A surface crowded with carboxylates poses a chemical problem: a binder has to replace the water around them with polar partners, while finding enough nonpolar surface to rest against. The target here, peptide chain release factor 2 from an unclassified Bacteroidota (possibly a single domain of it), offered such a site, made of acidic helices and an adjoining acidic loop. The binder was an antibody Fv. No experimental measurements were used, and all structures and binding effects are computational predictions.

Target sequence: MALDGHVGPSKGEAAERERACFMEEWTHEALLLAAEEEDDDYPMIEKLADYDMGSSFVGAEVEKLDDELAALQEALGDASLVSQFVQAIRRATQQAAEQEENLYFFGDQTTAGEEIEG

Starting design: VH: EVKLVESGGGLVQPGGSLKLSCAASGITISDNSFSWVRQTPEKRLEWVAYIYKYGNNIYYPDTVKGRFTISRDNAKNSLYLQMSSLRSEDTAMYYCARFNNSKPSKHGLDVWGAGTTVTVSS VL: DIQMTQSPSSLSASLGGKVTITCKASQDILKYFAWYQHKPGKGPRLLIQYASTLRPDIPSRFTGSGSGRDYSFSISNLEPEDIAIYYCLQDYSLMTFGGGTQLEIK

Modelled complex:
Amino acid sequence: MALDGHVGPSKGEAAERERACFMEEWTHEALLLAAEEEDDDYPMIEKLADYDMGSSFVGAEVEKLDDELAALQEALGDASLVSQFVQAIRRATQQAAEQEENLYFFGDQTTAGEEIEG
Amino acid sequence: EVKLVESGGGLVQPGGSLKLSCAASGITISDNSFSWVRQTPEKRLEWVAYIYKYGNNIYYPDTVKGRFTISRDNAKNSLYLQMSSLRSEDTAMYYCARFNNSKPSKHGLDVWGAGTTVTVSS
Amino acid sequence: DIQMTQSPSSLSASLGGKVTITCKASQDILKYFAWYQHKPGKGPRLLIQYASTLRPDIPSRFTGSGSGRDYSFSISNLEPEDIAIYYCLQDYSLMTFGGGTQLEIK
């Protein structure tokens, strides 16, 4: 299972573009566990917990996600298991910010132009 | 000690231009996020420019977009706000402030200068 | 844009008393929220960050609380040096300040 991250001005348009990043479920779980083990909250990273419906980061929320990822990266260091996945997501957040667009994560039950019955 | 010092304020006619400076000591301009924030005569605080340390992305509110430009000079460890097409509603005390994003519990504008006054009047 | 509604716009209280100021956000801001004190001739001073975390050099008589959209700030044992304008700030998405509260000591 994976979350696919796409950059675009809307959810529909983002879904039609090439994915900017992806995160396998085990990697996402490791990220969330690392965030929980820190002596601090990471509410934007916690928004990524919806493997089924995904999550959206609109406008400057992209930078708030990037802030949390940067803080977590600094706490974990370069040698940590999750470091390269943090960097991959951060490249997508930085792309979205540079393009003045949004970042959308699509889960297993959400894809472009498809309806999913739960 | 971390210190931010604004300068370059003054009296200017509508339609004019002015460049504000913020000299930093105790922190490195290129390694940090910053905002210009103004206090109007009505005592409202408004951000007017923001530069993000990761990726150097820059943001402006619609009220000043296209008229104001934030920039850095790493050699002088200084931040600038170039203001053009000034209007009477731009009259304010302008502050330079560091945005701390080292941890979620420490986010915020935590270091401020004392400000520099801009008056736009005929 | 996220709107911040700060109440009241002014307060008058006695020395040694307690005051409470509130801010309401137009959406959930996940505690990305701070309180500032502003006195003439100086830049604003950060008092409380992340809704409730007191800065190290700020006295414990300043307190903050809240989550979601609703945030509250209190000063107990009021002192003359507390005369100032107080502002809330959301920094969840860019920045929006509340309208400010002028505190007077009678």
């Amino acid at each position: 299972m994976a979350l696919d991250g796409h950059v675009g001005p809307s959810k529909g348009e983002a879904a039609e573009r090439e994915r900017a990043c992806f995160m396998e479920e085990w990697t996402h779980e490791a990220l969330l566990l690392a965030a929980e083990e820190e002596d601090d909250d990471y509410p934007m990273i916690e928004k990524l917990a919806d493997y089924d419906m995904g999550s959206s980061f609109v406008g400057a929320e992209v930078e708030k996600l990037d802030d949390e990822l940067a803080a977590l990266q600094e706490a974990l260091g370069d040698a940590s298991l999750v470091s390269q996945f943090v960097q991959a997501i951060r490249r997508a957040t930085q792309q979205a910010a540079e393009q003045e667009e949004n970042l959308y994560f699509f889960g297993d039950q959400t894809t472009a132009g498809e309806e999913i019955e739960g | 000690e971390v210190k931010l010092v604004e300068s370059g304020g003054g009296l200017v006619q509508p339609g004019g231009s002015l460049k504000l400076s913020c000299a930093a000591s105790g922190i490195t301009i290129s390694d940090n996020s910053f905002s210009w924030v103004r206090q109007t005569p009505e005592k409202r605080l408004e951000w007017v420019a923001y530069i993000y340390k990761y990726g150097n992305n820059i943001y402006y509110p619609d009220t000043v977009k296209g008229r104001f430009t934030i920039s850095r000079d790493n050699a002088k460890n200084s931040l600038y706000l170039q203001m053009s097409s000034l209007r009477s509603e731009d009259t304010a005390m302008y502050y330079c402030a560091r945005f701390n994003n080292s941890k979620p519990s420490k986010h915020g504008l935590d270091v401020w200068g004392a400000g520099t006054t801009v008056t736009v009047s005929s | 844009d996220i709107q911040m509604t700060q109440s009241p716009s002014s307060l008058s209280a006695s020395l040694g008393g307690k005051v409470t100021i509130t801010c309401k956000a137009s959406q959930d801001i996940l505690k990305y929220f701070a309180w500032y004190q502003h006195k003439p001739g100086k830049g604003p001073r950060l008092l409380i960050q992340y809704a409730s975390t007191l800065r190290p050099d700020i006295p414990s008589r300043f307190t903050g609380s809240g989550s979601g959209r609703d945030y509250s700030f209190s000063i107990s044992n009021l002192e003359p040096e507390d005369i100032a304008i107080y502002y809330c700030l959301q920094d969840y998405s860019l920045m929006t300040f509340g309208g400010g509260t002028q505190l007077e000591i009678k």

Numbering is sequential along each chain. Binder residues are marked VH or VL, and each round was compared with the parent sequence, the best design up to that point.

In the starting model, CDR-H2 lay along the target helix bearing E63 and D67, and VH N101 also hydrogen-bonded to D67. The tip of CDR-H3 and VL K31 and Y50 met the target loop at D40 and D41. VL Y32, D91 and Y92 gathered around the target's K64 and its neighbours.

The first round, VH G55P, gave a predicted gain in binding. This CDR-H2 glycine had made no lasting contact, whereas proline rested against the target's A97 and E98. VH N57 added hydrogen bonds to the target's E63 and the backbone of A97, though VH Y54 left its A70. Proline probably supplied nonpolar surface and steadied the loop, and it entered the parent sequence.

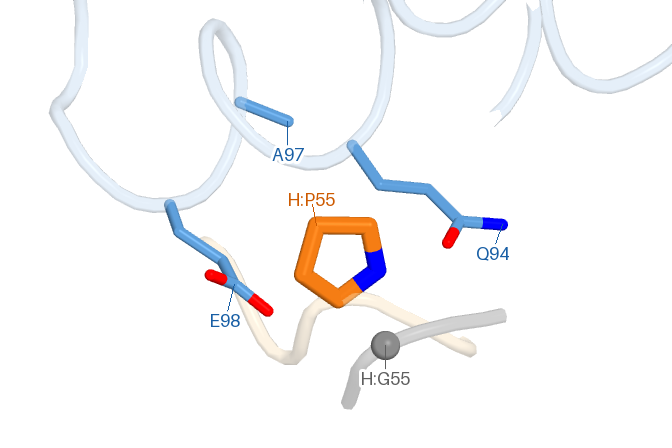
VH G55P is shown beside target Q94, A97 and E98, with the old side chain gray, the new one orange and target residues blue. These views use one predicted model apiece and draw its polar contacts as dashes; the text counts only contacts that most of the models share.

VL Y32F, in CDR-L1, was predicted to diminish binding sharply. The tyrosine had lain against the target's P43 and K64 and hydrogen-bonded to E68. With phenylalanine, the complex could not be modelled reliably. Since only the hydroxyl had been removed, its bond to the carboxylate was probably important.

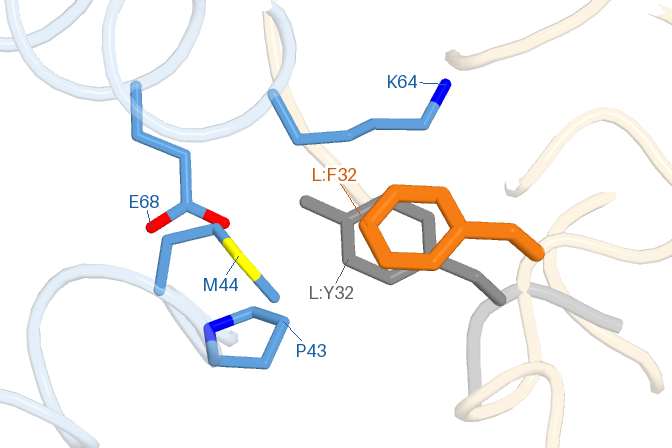
VL Y32F is shown with target P43, M44, K64 and E68.

VL Y92F, in CDR-L3, brought a large predicted loss. In the parent sequence, the tyrosine contacted the target's M44 and E61, and its hydrogen bond had shifted from E61 to K47. Phenylalanine kept the ring contacts but could not make that bond. VH Y52 also lost its bond to the backbone of target E63, and VL D91 its salt bridge to target K64, which gained a hydrogen bond from VH H107. The effect thus appeared to spread beyond the replaced residue.

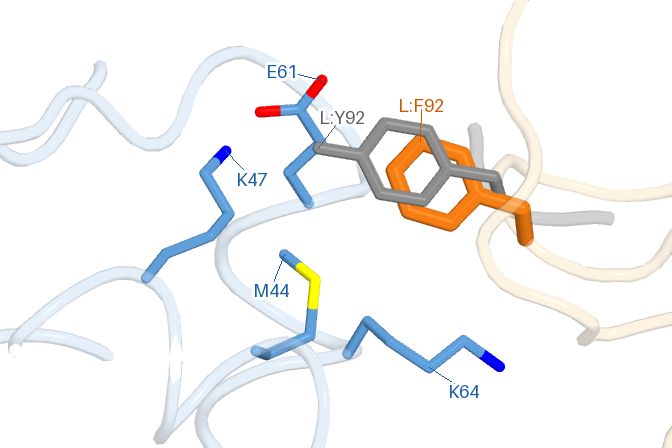
VL Y92F is shown with target M44, K47, E61 and K64.

The next replacement, VH F99W in CDR-H3, was expected to hurt binding. Phenylalanine had only grazed the target's K64, and tryptophan found no steady contact. K64 again exchanged its salt bridge with VL D91 for a hydrogen bond with VH H107, so the larger ring may have disturbed nearby side chains.

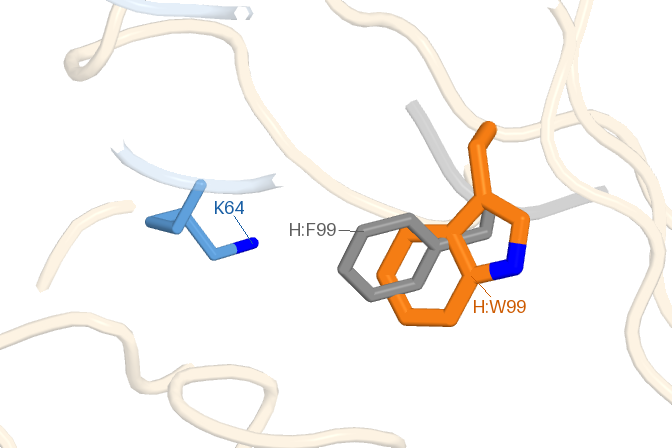
VH F99W is shown with target K64.

For VL Y50E, the predicted loss was large. This CDR-L2 tyrosine had leaned on the target's D41 and hydrogen-bonded to it. Glutamate instead put a negative charge near both D40 and D41, making repulsion a likely cause. A new salt bridge from VH K103 to target E38 did not compensate, and the one from VL D91 to target K64 disappeared.

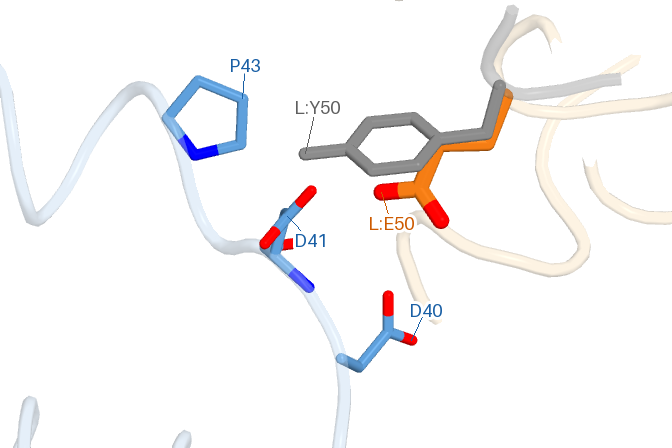
VL Y50E is shown with target D40, D41 and P43.

VL L94M was predicted to diminish binding. The CDR-L3 leucine had sat against the target's A60, which methionine hardly reached, and VH Y52 lost its bond to the backbone of target E63. A branched side chain seemed to fit this small nonpolar patch better than a flexible, linear one.

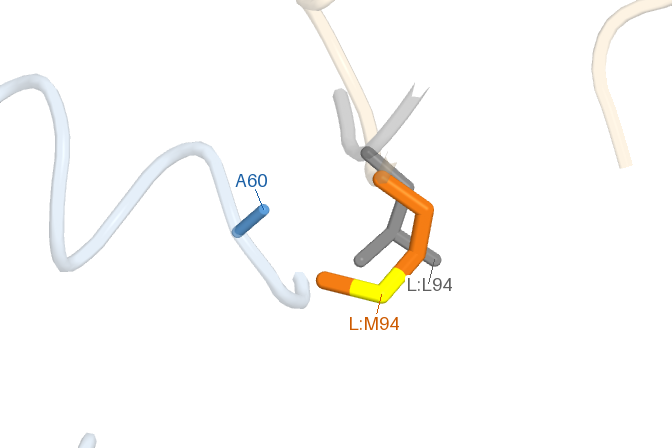
VL L94M is shown with target A60.

With VL Y32N, binding was expected to suffer badly, and no dependable model of the complex emerged. Asparagine can donate hydrogen bonds, but it was probably too short to cover the target's P43 and K64 and reach E68 as tyrosine had.

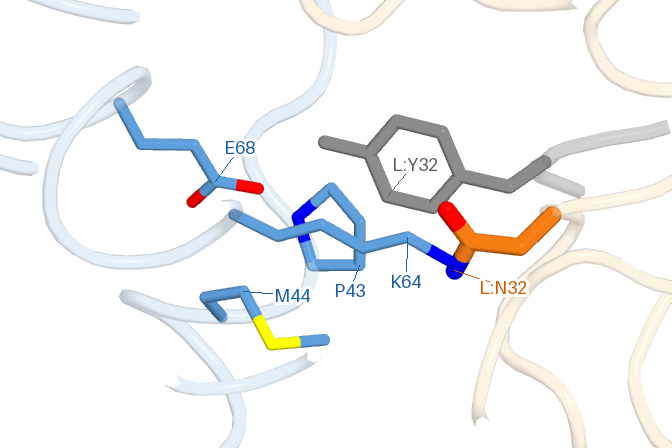
VL Y32N is shown with target P43, M44, K64 and E68.

VL Y92T left predicted binding about the same, and the parent sequence was kept. Threonine gave up the bond to target K47 and only brushed M44, A60, E61 and K64, while VL L30 gained contact with target M44. Neither the ring nor the K47 bond therefore seemed indispensable. The new leucine contact may have compensated, but the contacts did not fully explain why threonine fared so much better than phenylalanine.

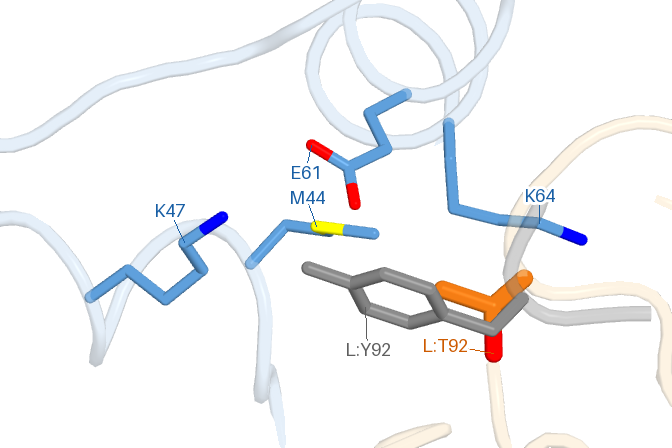
VL Y92T is shown with target M44, K47, E61 and K64.

A large predicted loss followed VL Y32R, whose placement on the target was too uncertain to interpret. Arginine could in principle have paired with the target's E68, but it would also have brought positive charge near K64. Taken together, the replacements here suggested a need for both the ring and the hydroxyl of tyrosine.

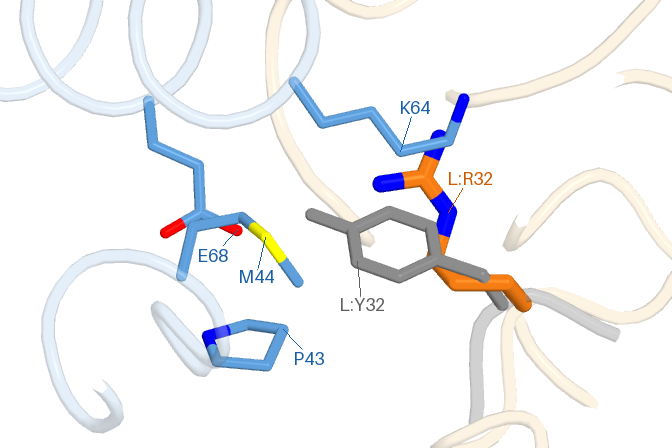
VL Y32R is shown with target P43, M44, K64 and E68.

VH N101K was expected to hurt binding severely. The CDR-H3 asparagine had nestled against the target's D67 and hydrogen-bonded to it, whereas lysine yielded no trustworthy complex. Although its charge complemented aspartate, its length may have been unsuited to such a close contact.

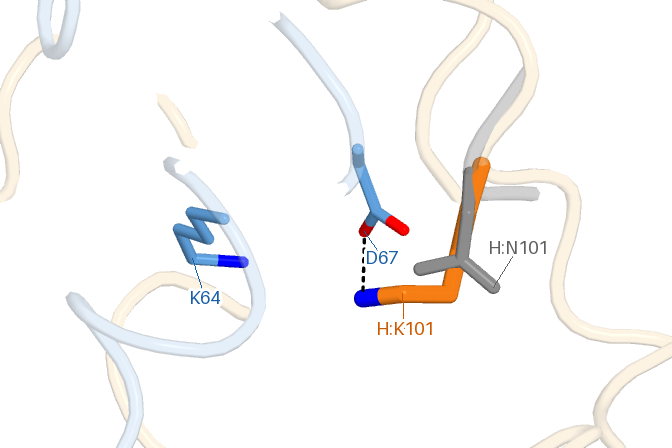
VH N101K is shown with target K64 and D67.

VL K31M made no appreciable difference to predicted binding and was not retained. This CDR-L1 lysine had formed a salt bridge with target D41 at the start, but only skimmed it in the parent sequence. Methionine made no stable contact, suggesting that the charge had contributed little.

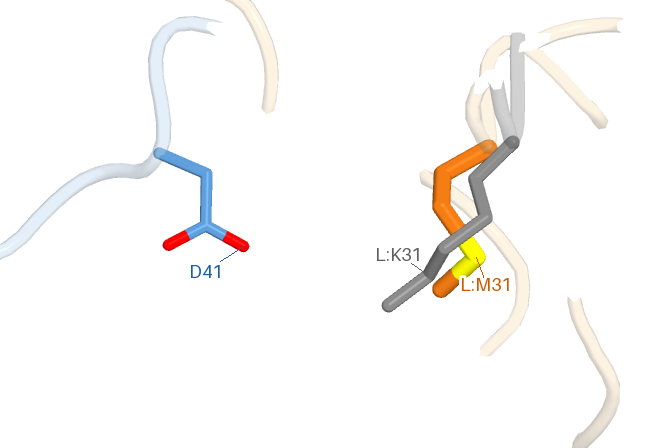
VL K31M is shown with target D41.

VL Y92R produced a predicted loss. Arginine kept contact with the target's M44 and formed a salt bridge with E61, but it placed a positive charge beside K47, where tyrosine had made a hydrogen bond. Repulsion may have outweighed the new attraction.

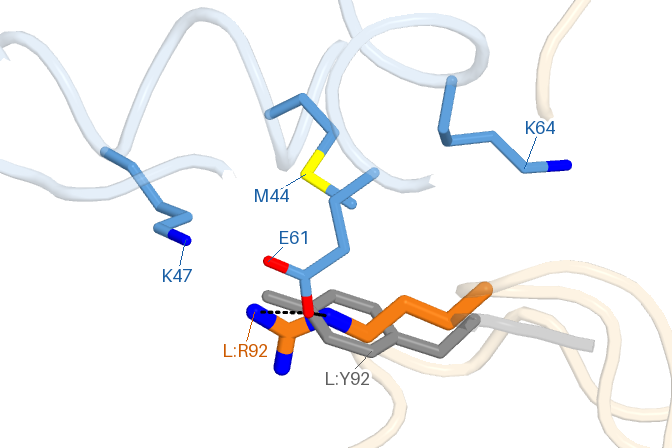
VL Y92R is shown with target M44, K47, E61 and K64.

VH K53H, in CDR-H2, was predicted to boost binding. Lysine had made only glancing contact with the target's D67, whereas histidine hydrogen-bonded to it. VH Y54 also gained a hydrogen bond to target E98, and VH K103 a salt bridge to target D40. A compact, well-aimed donor apparently served better than a flexible positive charge, and the replacement joined VH G55P in the parent sequence.

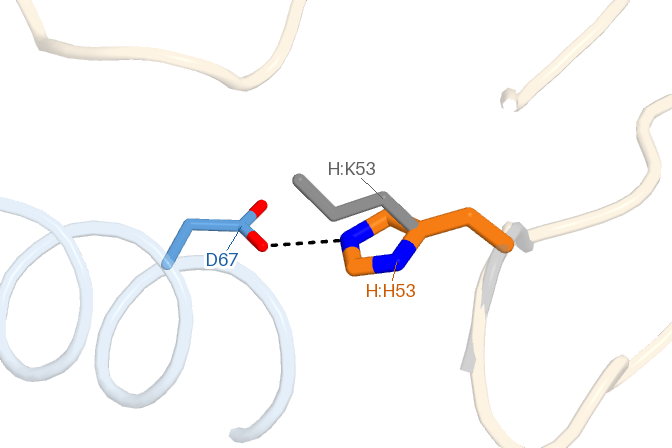
VH K53H is shown with target D67.

VH N101T led to a large predicted loss. Threonine still touched the target's D67 but lacked the asparagine's hydrogen bond. The bonds from VH H53, Y54 and K103 gained in the previous round all vanished, although VH H107 engaged target K64. With both a longer and a shorter side chain disfavored, the reach and geometry of the amide seemed to matter.

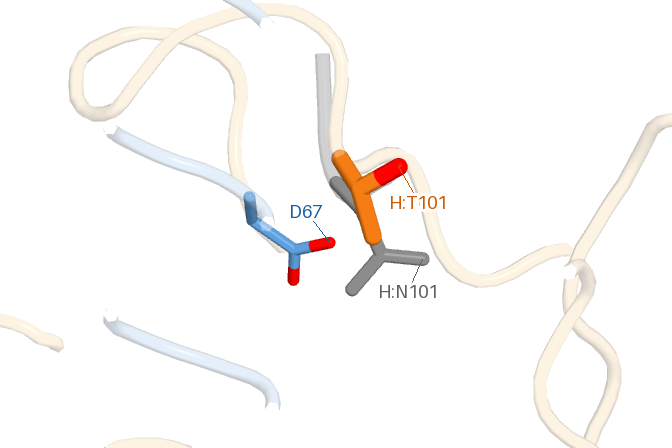
VH N101T is shown with target D67.

Predicted binding was essentially unchanged by VH F34M, and the parent sequence stood. Neither residue at this CDR-H1 position made steady contact with the target. The salt bridge from VL D91 to target K64 was lost here too, so its absence alone was unlikely to explain the earlier losses.

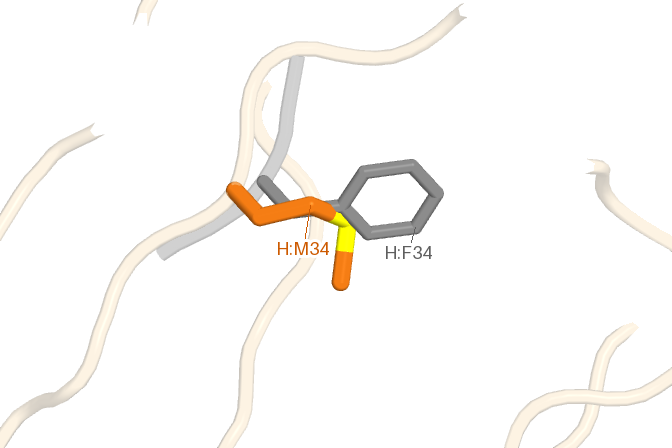
VH F34M is shown with no target residue close enough to be drawn.

The best design overall carried VH K53H/G55P. It showed a large predicted gain in binding over the start, with moderate confidence in the modelled interface.

Final design: VH: EVKLVESGGGLVQPGGSLKLSCAASGITISDNSFSWVRQTPEKRLEWVAYIYHYPNNIYYPDTVKGRFTISRDNAKNSLYLQMSSLRSEDTAMYYCARFNNSKPSKHGLDVWGAGTTVTVSS VL: DIQMTQSPSSLSASLGGKVTITCKASQDILKYFAWYQHKPGKGPRLLIQYASTLRPDIPSRFTGSGSGRDYSFSISNLEPEDIAIYYCLQDYSLMTFGGGTQLEIK

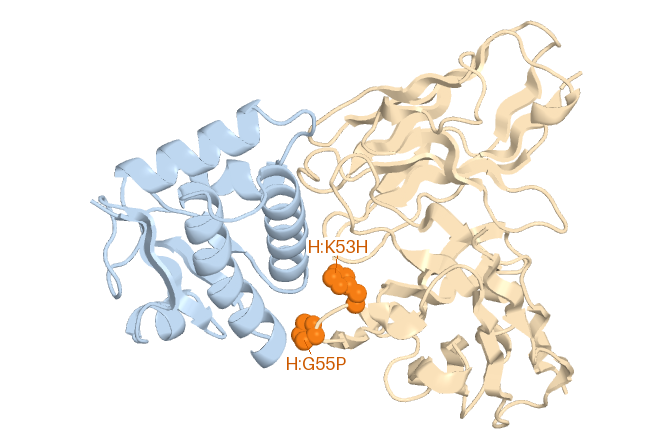
The whole final complex is shown with the target pale blue, the binder pale orange and the side chains that differ from the start as orange spheres.

For this target, the predictions favored well-placed hydrogen-bond donors backed by close packing. The target's D67 was best served by asparagine at VH 101 and histidine at VH 53, its E68 by tyrosine at VL 32, and its D41 by tyrosine at VL 50. VH Y52, N57 and Y59 bonded to target E63, though they were never varied. Compact nonpolar side chains were favored at VH 55, with proline against target A97 and E98, and at VL 94, with leucine against target A60. VL 92 accepted tyrosine or threonine, while VL 31 and VH 34 tolerated methionine.

The predictions argued against removing the tyrosine hydroxyl alone at VL 32 or VL 92, enlarging VH 99, or placing an acid beside target D40 and D41. They also argued against adding positive charge simply because the site is acidic. Such replacements at VL 32, VL 92 and VH 101 were all predicted to diminish binding, plausibly because of poor fit or the nearby target lysines K47 and K64.